Client: The target is bacterial peptide deformylase: MAVRFIREDGDEILRKVSKKVDVIDERIKTLLDDMAETMYAANGVGLAAPQVGVLKRVVVIDVGDGLMELINPEIVEQEGEQIDIEGCLSIPGVAGEVKRPARVVVEALNREGEKITVEGKELLAVALCHEIDHLDGILFTDKVIRFIDEDEMERRRENKRRNKIRQNKG

The starting nanobody, numbered sequentially, is: QVQLVESGGGLVQPGGSLRLSCAASRSLLRFIEVGWYRQAPGKERESVASHFINKKPDYADSVKGRFTISRDNAKNTVYLQMNSLKPEDTAVYYCTTRYAYAPFLSWGQGTQVTVSS

Computed backbone of the complex, before any changes:
């Protein structure tokens, strides 16, 4: 179990389509373990294998209900819409509003090769869509309807720095 | 965007307890992190408690064992239980949330806690 290097925007691997896993062997199980550790170390709620340089259809997600491991995930139902702010571990410092289904149903395999079905709403629906998009080379920035202003983010950072100076740290 | 409204502050004697509440205008299940900051007069704003949705809560050393962050997702409310309060805990307390991977926090208006004899 090891933390892996998270690939960042500009890396062509993030735009490639990941291949289905045909055999769930020890390499896939090690990948799942490493992806989970990498996700938690980065304070993330999801991670897709291309983000760690592996073009396999594997994602991990934990939105507070425990670790979810999805092999060959496919969205088989979607319903409604929601708009929320998204970011990505592979695109640090960028955030934007993205429209997603309000509810999705995903079919996948677990690490034992058993078929599982996951229903997602709210953050879980967002995470499922976000991570599955990575498997098709799609980044959340392709779907942003409104970016959080870079000048606004810089003003927030600058205001925090100025408040620190004015408060005489000690 | 989310609106956060704190309540439950007030005046309390050393050794006393308070429970702060933070009502969110959106489901708490939309945030990867909830937390509490405080700012005492003449000091920098500091993190008091932080809870990433998929991790154990984390606390400033000065409040460990005395303060507990919790949440009620059905009520969209974040709590800070503050026990064994000390004069050093006197500050304005702010509720915070973070959208997934956002480089910024959302902040409440703050609630005053005063610990004095």
């Amino acid at each position: 179990m090891a933390v892996r290097f998270i690939r960042e925007d500009g890396d062509e691997i993030l735009r490639k389509v990941s291949k289905k896993v045909d055999v769930i062997d020890e390499r896939i199980k090690t990948l799942l373990d490493d992806m989970a550790e990498t996700m938690y170390a980065a304070n993330g709620v999801g991670l897709a294998a291309p983000q760690v340089g592996v073009l396999k259809r594997v994602v991990v997600i934990d939105v507070g209900d425990g670790l979810m491991e999805l092999i060959n995930p496919e969205i088989v139902e979607q319903e409604g819409e929601q708009i929320d702010i998204e970011g990505c571990l592979s695109i640090p410092g960028v955030a934007g509003e993205v429209k997603r289904p309000a509810r999705v149903v995903v079919e996948a395999l677990n690490r034992e090769g058993e078929k599982i079905t996951v229903e997602g709403k709210e953050l879980l629906a967002v995470a499922l869509c976000h991570e599955i998009d990575h498997l098709d080379g799609i980044l959340f920035t392709d779907k942003v309807i409104r970016f959080i202003d870079e000048d606004e983010m810089e003003r927030r950072r600058e205001n925090k720095r100025r408040n620190k100076i004015r408060q005489n740290k000690g | 965007q989310v609106q956060l409204v704190e309540s439950g502050g007030g005046l309390v004697q050393p050794g006393g307890s308070l429970r702060l509440s933070c009502a969110a205008s959106r489901s708490l299940l939309r945030f990867i992190e909830v937390g509490w900051y405080r700012q005492a007069p003449g000091k920098e704003r500091e993190s008091v408690a932080s809870h990433f949705i998929n991790k154990k809560p984390d606390y400033a050393d000065s409040v460990k064992g005395r303060f507990t962050i919790s949440r009620d997702n059905a009520k969209n409310t974040v709590y800070l239980q503050m026990n064994s309060l000390k004069p050093e805990d006197t500050a304005v307390y702010y509720c915070t949330t973070r959208y997934a991977y956002a480089p910024f926090l959302s902040w409440g208006q703050g609630t005053q806690v005063t610990v004095s004899s």

Consultant: All the structures and outcomes we discuss are computed predictions, with no measurements behind them.

Client: The first design changes the binder's Y to I at position 101. In CDR3, Y101 lies against target G44, G87, C88 and L89 and hydrogen-bonds to the backbone of V45 and G46. What happens?

Consultant: It scores below the start, which remains the working design. I101 only grazes target G87 and C88. This site probably favors a side chain that can reach the backbone and hydrogen-bond to it, which isoleucine cannot.

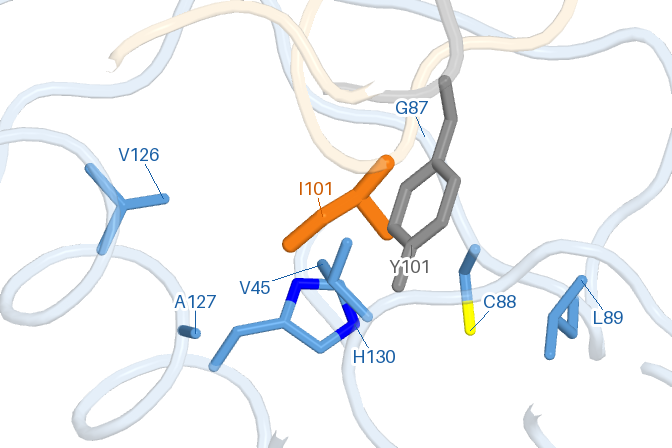
Y to I at position 101, with the old side chain gray, the new one orange, and target residues including V45, G87, C88 and L89 blue. Dashes in these pictures mark polar contacts in a single prediction; the text goes by what most predictions agree on, which may be fewer bonds.

Client: What about Y to W at position 101, with F to Q at position 52? F52, in CDR2, rests on target N43.

Consultant: Computed binding goes down sharply. The binder cannot be placed reliably, so there are no new contacts to read. Tryptophan may be too bulky for the site, but either mutation could be responsible.

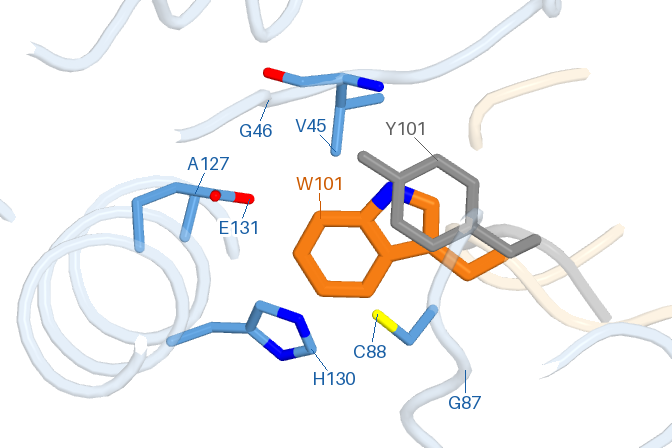
Y to W at position 101, near target V45, G46, G87 and H130.

Client: Next come I to A at position 32 and Y to K at position 99. I32, in CDR1, touches target V45, while Y99, in CDR3, covers target D84 and I85.

Consultant: The ranking is about level, and neither mutation is kept. A32 hardly reaches V45, and K99 forms a salt bridge with D84. The binder shifts, bringing its F52, A100 and Y101 onto V45 but breaking its R26 salt bridge to D84. Gains and losses may cancel.

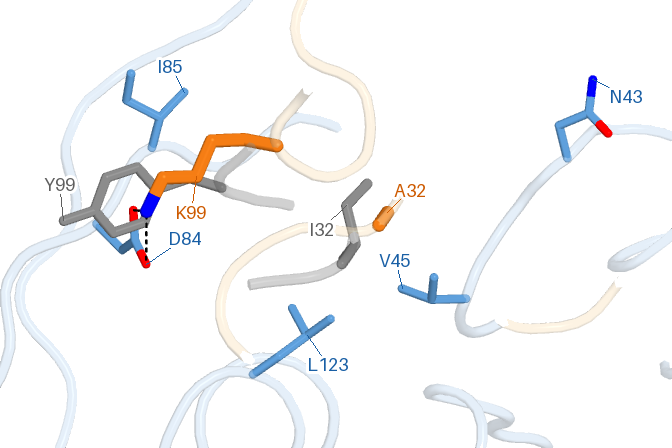
Y to K at position 99 and I to A at position 32, with target V45, D84 and I85.

Client: And N to D at position 54? In CDR2, N54 contacts target Y40 and D62 and hydrogen-bonds to the backbone of G44 and D62.

Consultant: That is predicted to diminish binding greatly, and no dependable pose emerges. Aspartate is similar in size, so the likely trouble is losing a hydrogen-bond donor and placing negative charge beside target D62.

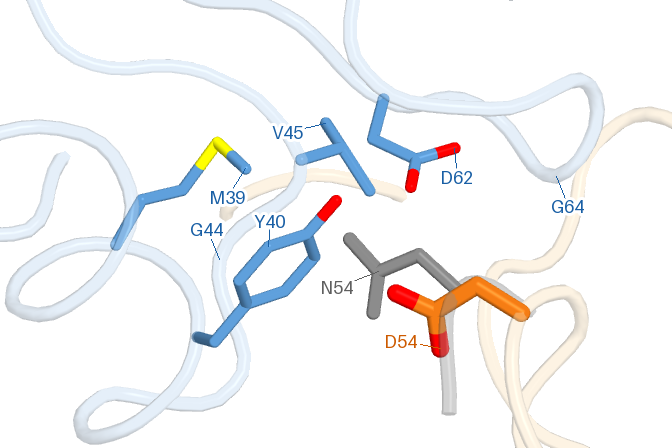
N to D at position 54, beside target Y40, G44 and D62.

Client: Take R to E at position 30 with F to N at position 104. R30, in CDR1, hydrogen-bonds to target Q82 and forms a salt bridge with D84. F104, in CDR3, sits against target I148 and M153.

Consultant: This design ranks lower. E30 brings like charge close to target D84, binder R26 loses its salt bridge there, and N104 only brushes M153. Repulsion and lost hydrophobic contact are both plausible causes.

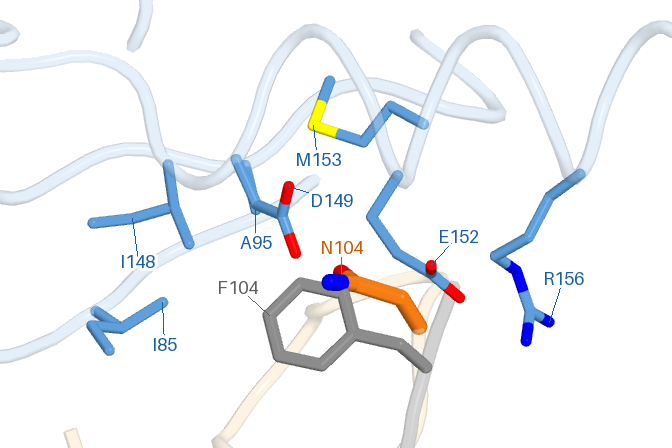
F to N at position 104, near target A95, I148 and M153.

Client: What does R to S at position 30 do alone, given arginine's links to target Q82 and D84?

Consultant: Computed binding is essentially unchanged, so the working design stays. S30 has only faint contact with D84, and binder S27 loses its hydrogen bond to target E122. The arginine's interactions appear dispensable.

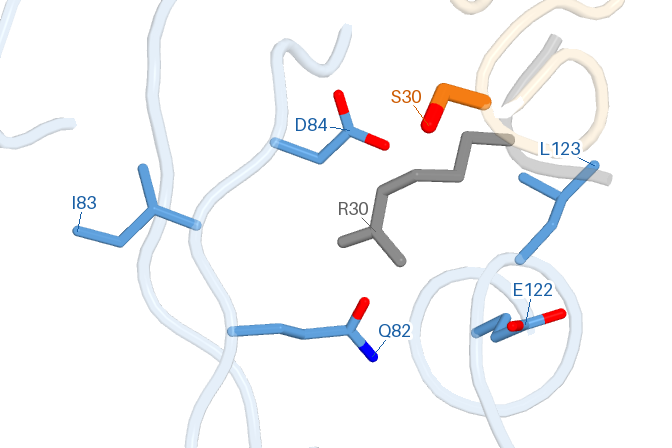
R to S at position 30, with target Q82, D84 and E122.

Client: How about N to L at position 54, replacing the amide that bonds to the target backbone at G44 and D62?

Consultant: It scores far below the working design. L54 still lies against target Y40 and D62, but those hydrogen bonds disappear, as does the bond from binder K55 to the Y40 backbone. Filling this space without a polar link to the backbone seems insufficient.

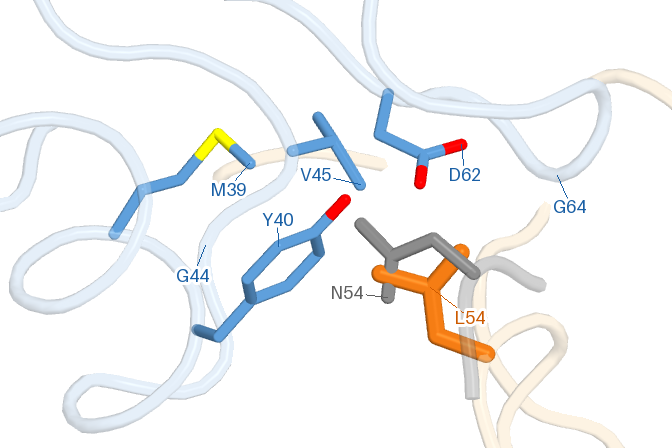
N to L at position 54, beside target Y40, G44 and D62.

Client: Another design pairs F to N at position 52 with Y to D at position 99. The old rings touch target N43 and target D84 and I85, respectively.

Consultant: It ranks much lower, with no trustworthy placement of the binder. D99 might be repelled by target D84, though losing the F52 ring could matter too.

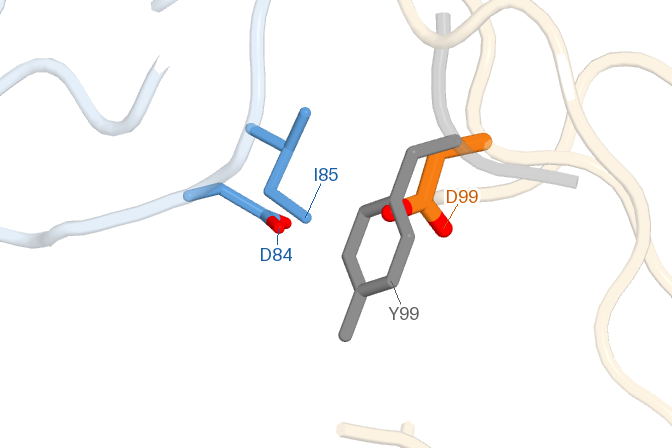
Y to D at position 99, with target D84 and I85.

Client: Consider Y to W at position 99, over target D84 and I85, plus F to D at position 104, over target I148 and M153.

Consultant: Computed binding goes down. W99 keeps the tyrosine's partners, while D104 forms a salt bridge with target R156 but sits near the negative E152. The binder moves, and its R26 and S27 lose their links to target D84 and E122. Removing the hydrophobic F104 ring is a plausible cost, although it is not isolated here.

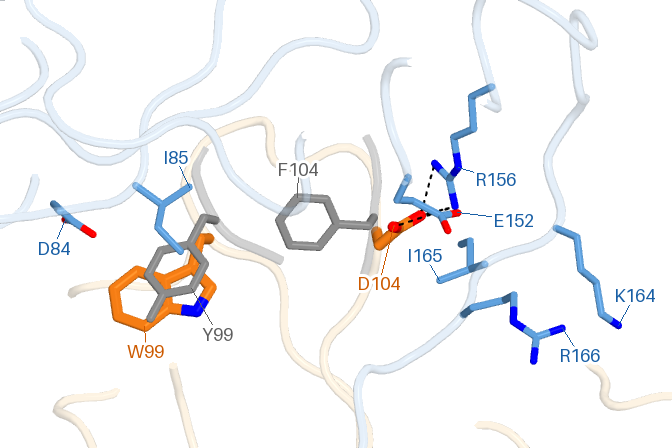
F to D at position 104 and Y to W at position 99, with target D84, I85, E152 and R156.

Client: What about R to H at position 26 and P to N at position 103? R26, in CDR1, pairs with target D84, and P103, in CDR3, rests on target G93 and M153.

Consultant: The design scores about the same and is not carried forward. H26 has no consistent partner, and N103 skims target I91 through V94. Binder A100 gains contact with target L123, while binder Y101 exchanges some contacts for others. Such adjustments may offset the losses.

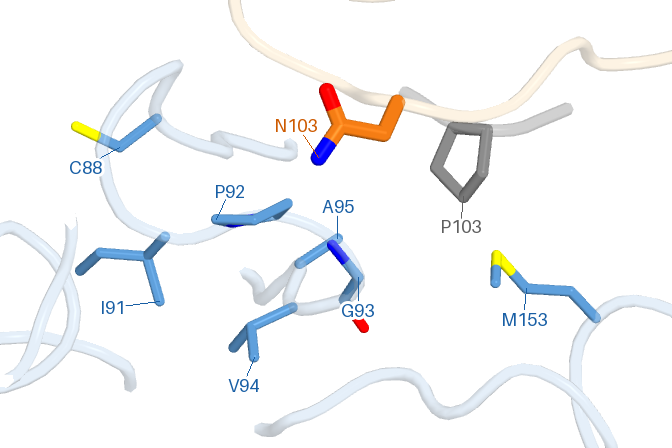
P to N at position 103, near target I91, P92, G93, V94 and M153.

Client: Now F to W at position 52, against target N43, and Y to E at position 101, where tyrosine bonds to the target backbone at V45 and G46.

Consultant: Together they are predicted to diminish binding severely. The pose shifts, though W52 still meets N43. E101 keeps the V45 hydrogen bond but loses G46 and C88. Burying a charge here may be costly, but the larger ring at position 52 could share the blame.

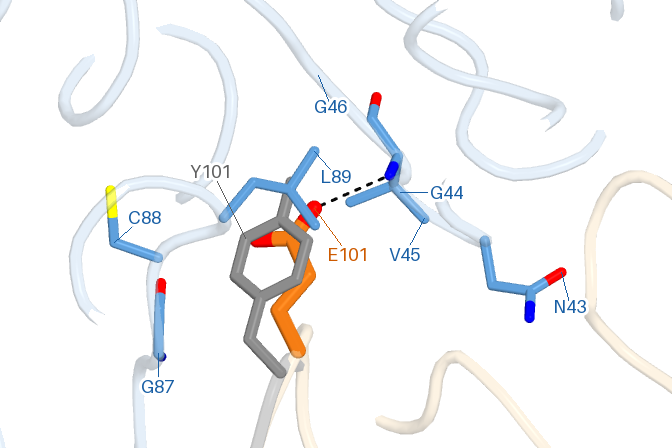
Y to E at position 101, among target G44, V45, G46, G87 and L89.

Client: And L to N at position 29 with Y to Q at position 101? L29, in CDR1, lightly touches target E122 and L123, and Y101 has those same backbone bonds.

Consultant: This ranks higher and becomes the working design. N29 remains in light contact. Q101 fits against target G44, V45 and G87 and preserves the hydrogen bonds to V45 and G46. Binder P103 and F104 gain contact with target V94 and A95, respectively. A slim, neutral amide may suit this backbone-lined site, though credit belongs to the pair.

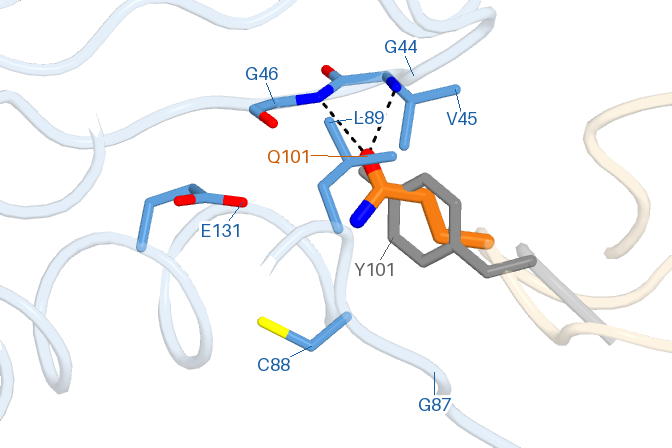
Y to Q at position 101, among target G44, V45, G46 and G87.

Client: Next are R to Y at position 30 and N to Y at position 54. R30 engages target Q82 and D84, while N54 touches target Y40 and bonds to the backbone of G44 and D62.

Consultant: Computed binding goes up, and both mutations join the working design. Y30 retains the Q82 hydrogen bond and spreads across target Q82, D84 and E122. Y54 lies against target Y40, N43 and D62 and keeps the G44 backbone bond, which leucine lacks. Tyrosine's combination of a broad ring and a hydrogen-bond donor may help at either position.

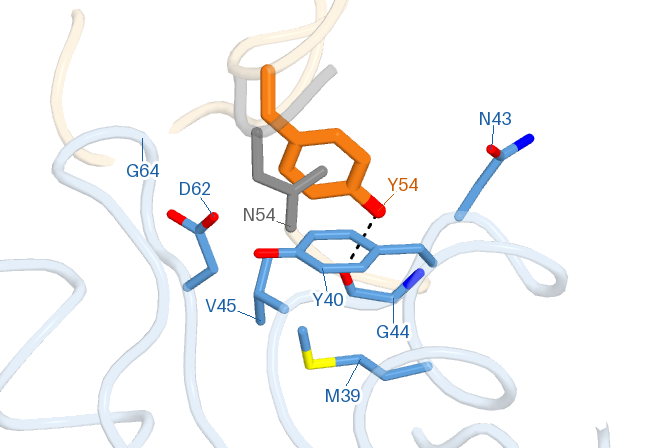
N to Y at position 54, with target Y40, N43, G44 and D62.

Client: What about N to L at position 29 with Y to K at position 30? N29 now hydrogen-bonds to target E122, and Y30 covers target Q82, D84 and E122.

Consultant: That scores far below the working design, so N29 and Y30 stay. L29 rests on E122, while K30 keeps the Q82 bond and forms salt bridges with D84 and E122. However, the hydrogen bonds from binder S27 and N29 to E122 are gone. Charge pairing apparently cannot make up for losing those bonds, the ring, or both.

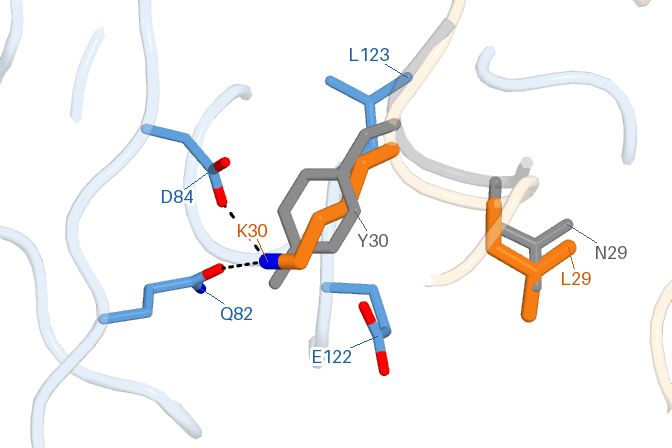
Y to K at position 30 and N to L at position 29, with target Q82, D84, E122 and L123.

Client: How does I to S at position 32 fare? I32 leans on target V45.

Consultant: It is predicted to boost binding and is kept. S32 scarcely meets V45, while binder P103 gains contact with target V94, and binder F104 with target E150. The local contacts do not explain the gain, though a smaller residue might let CDR3 settle differently.

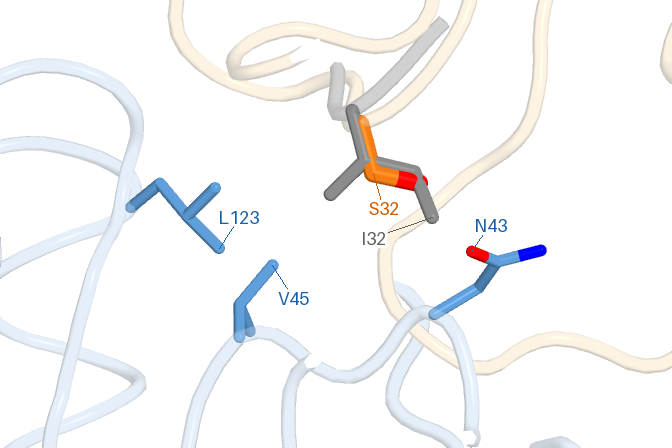
I to S at position 32, near target N43, V45 and L123.

Client: Which design is best overall?

Consultant: That last one, which scores far above the start. It carries N29, Y30, S32, Y54 and Q101: QVQLVESGGGLVQPGGSLRLSCAASRSLNYFSEVGWYRQAPGKERESVASHFIYKKPDYADSVKGRFTISRDNAKNTVYLQMNSLKPEDTAVYYCTTRYAQAPFLSWGQGTQVTVSS

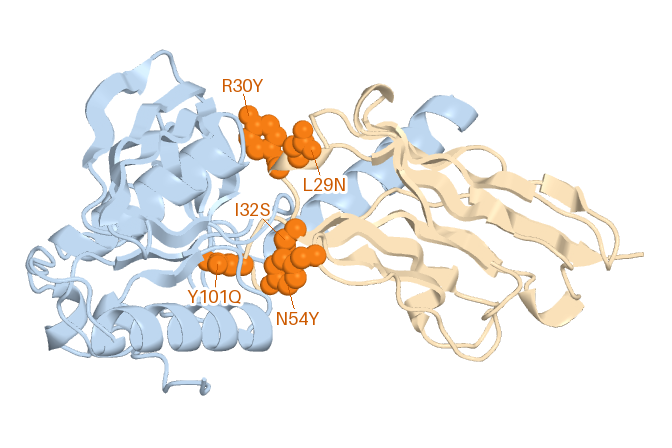
The whole final complex, with the target pale blue, the binder pale orange, and side chains that differ from the start as orange spheres.

Client: So what does this target want from a binder?

Consultant: The predictions favor neutral side chains that fit closely and also hydrogen-bond. In CDR3, that means glutamine at 101, reaching the target backbone at V45, G46 and G87. In CDR2, it means tyrosine at 54, lying on target Y40 and bonding to G44. In CDR1, S27 and N29 bond to target E122, while Y30 covers Q82, D84 and E122. The mutations at these positions arrive in pairs, so their individual shares are uncertain. Only the small serine at 32 improves the ranking in isolation.

The predictions also support keeping the binder's F52, Y99 and F104 rings, although that evidence comes from paired mutations. They argue against aspartate or leucine at 54 and isoleucine at 101 and, less directly, against tryptophan at 101 or acidic residues at 30, 99, 101 and 104. Extra salt bridges bring no predicted gain in these designs, so avoid trading close fit and hydrogen bonds for them.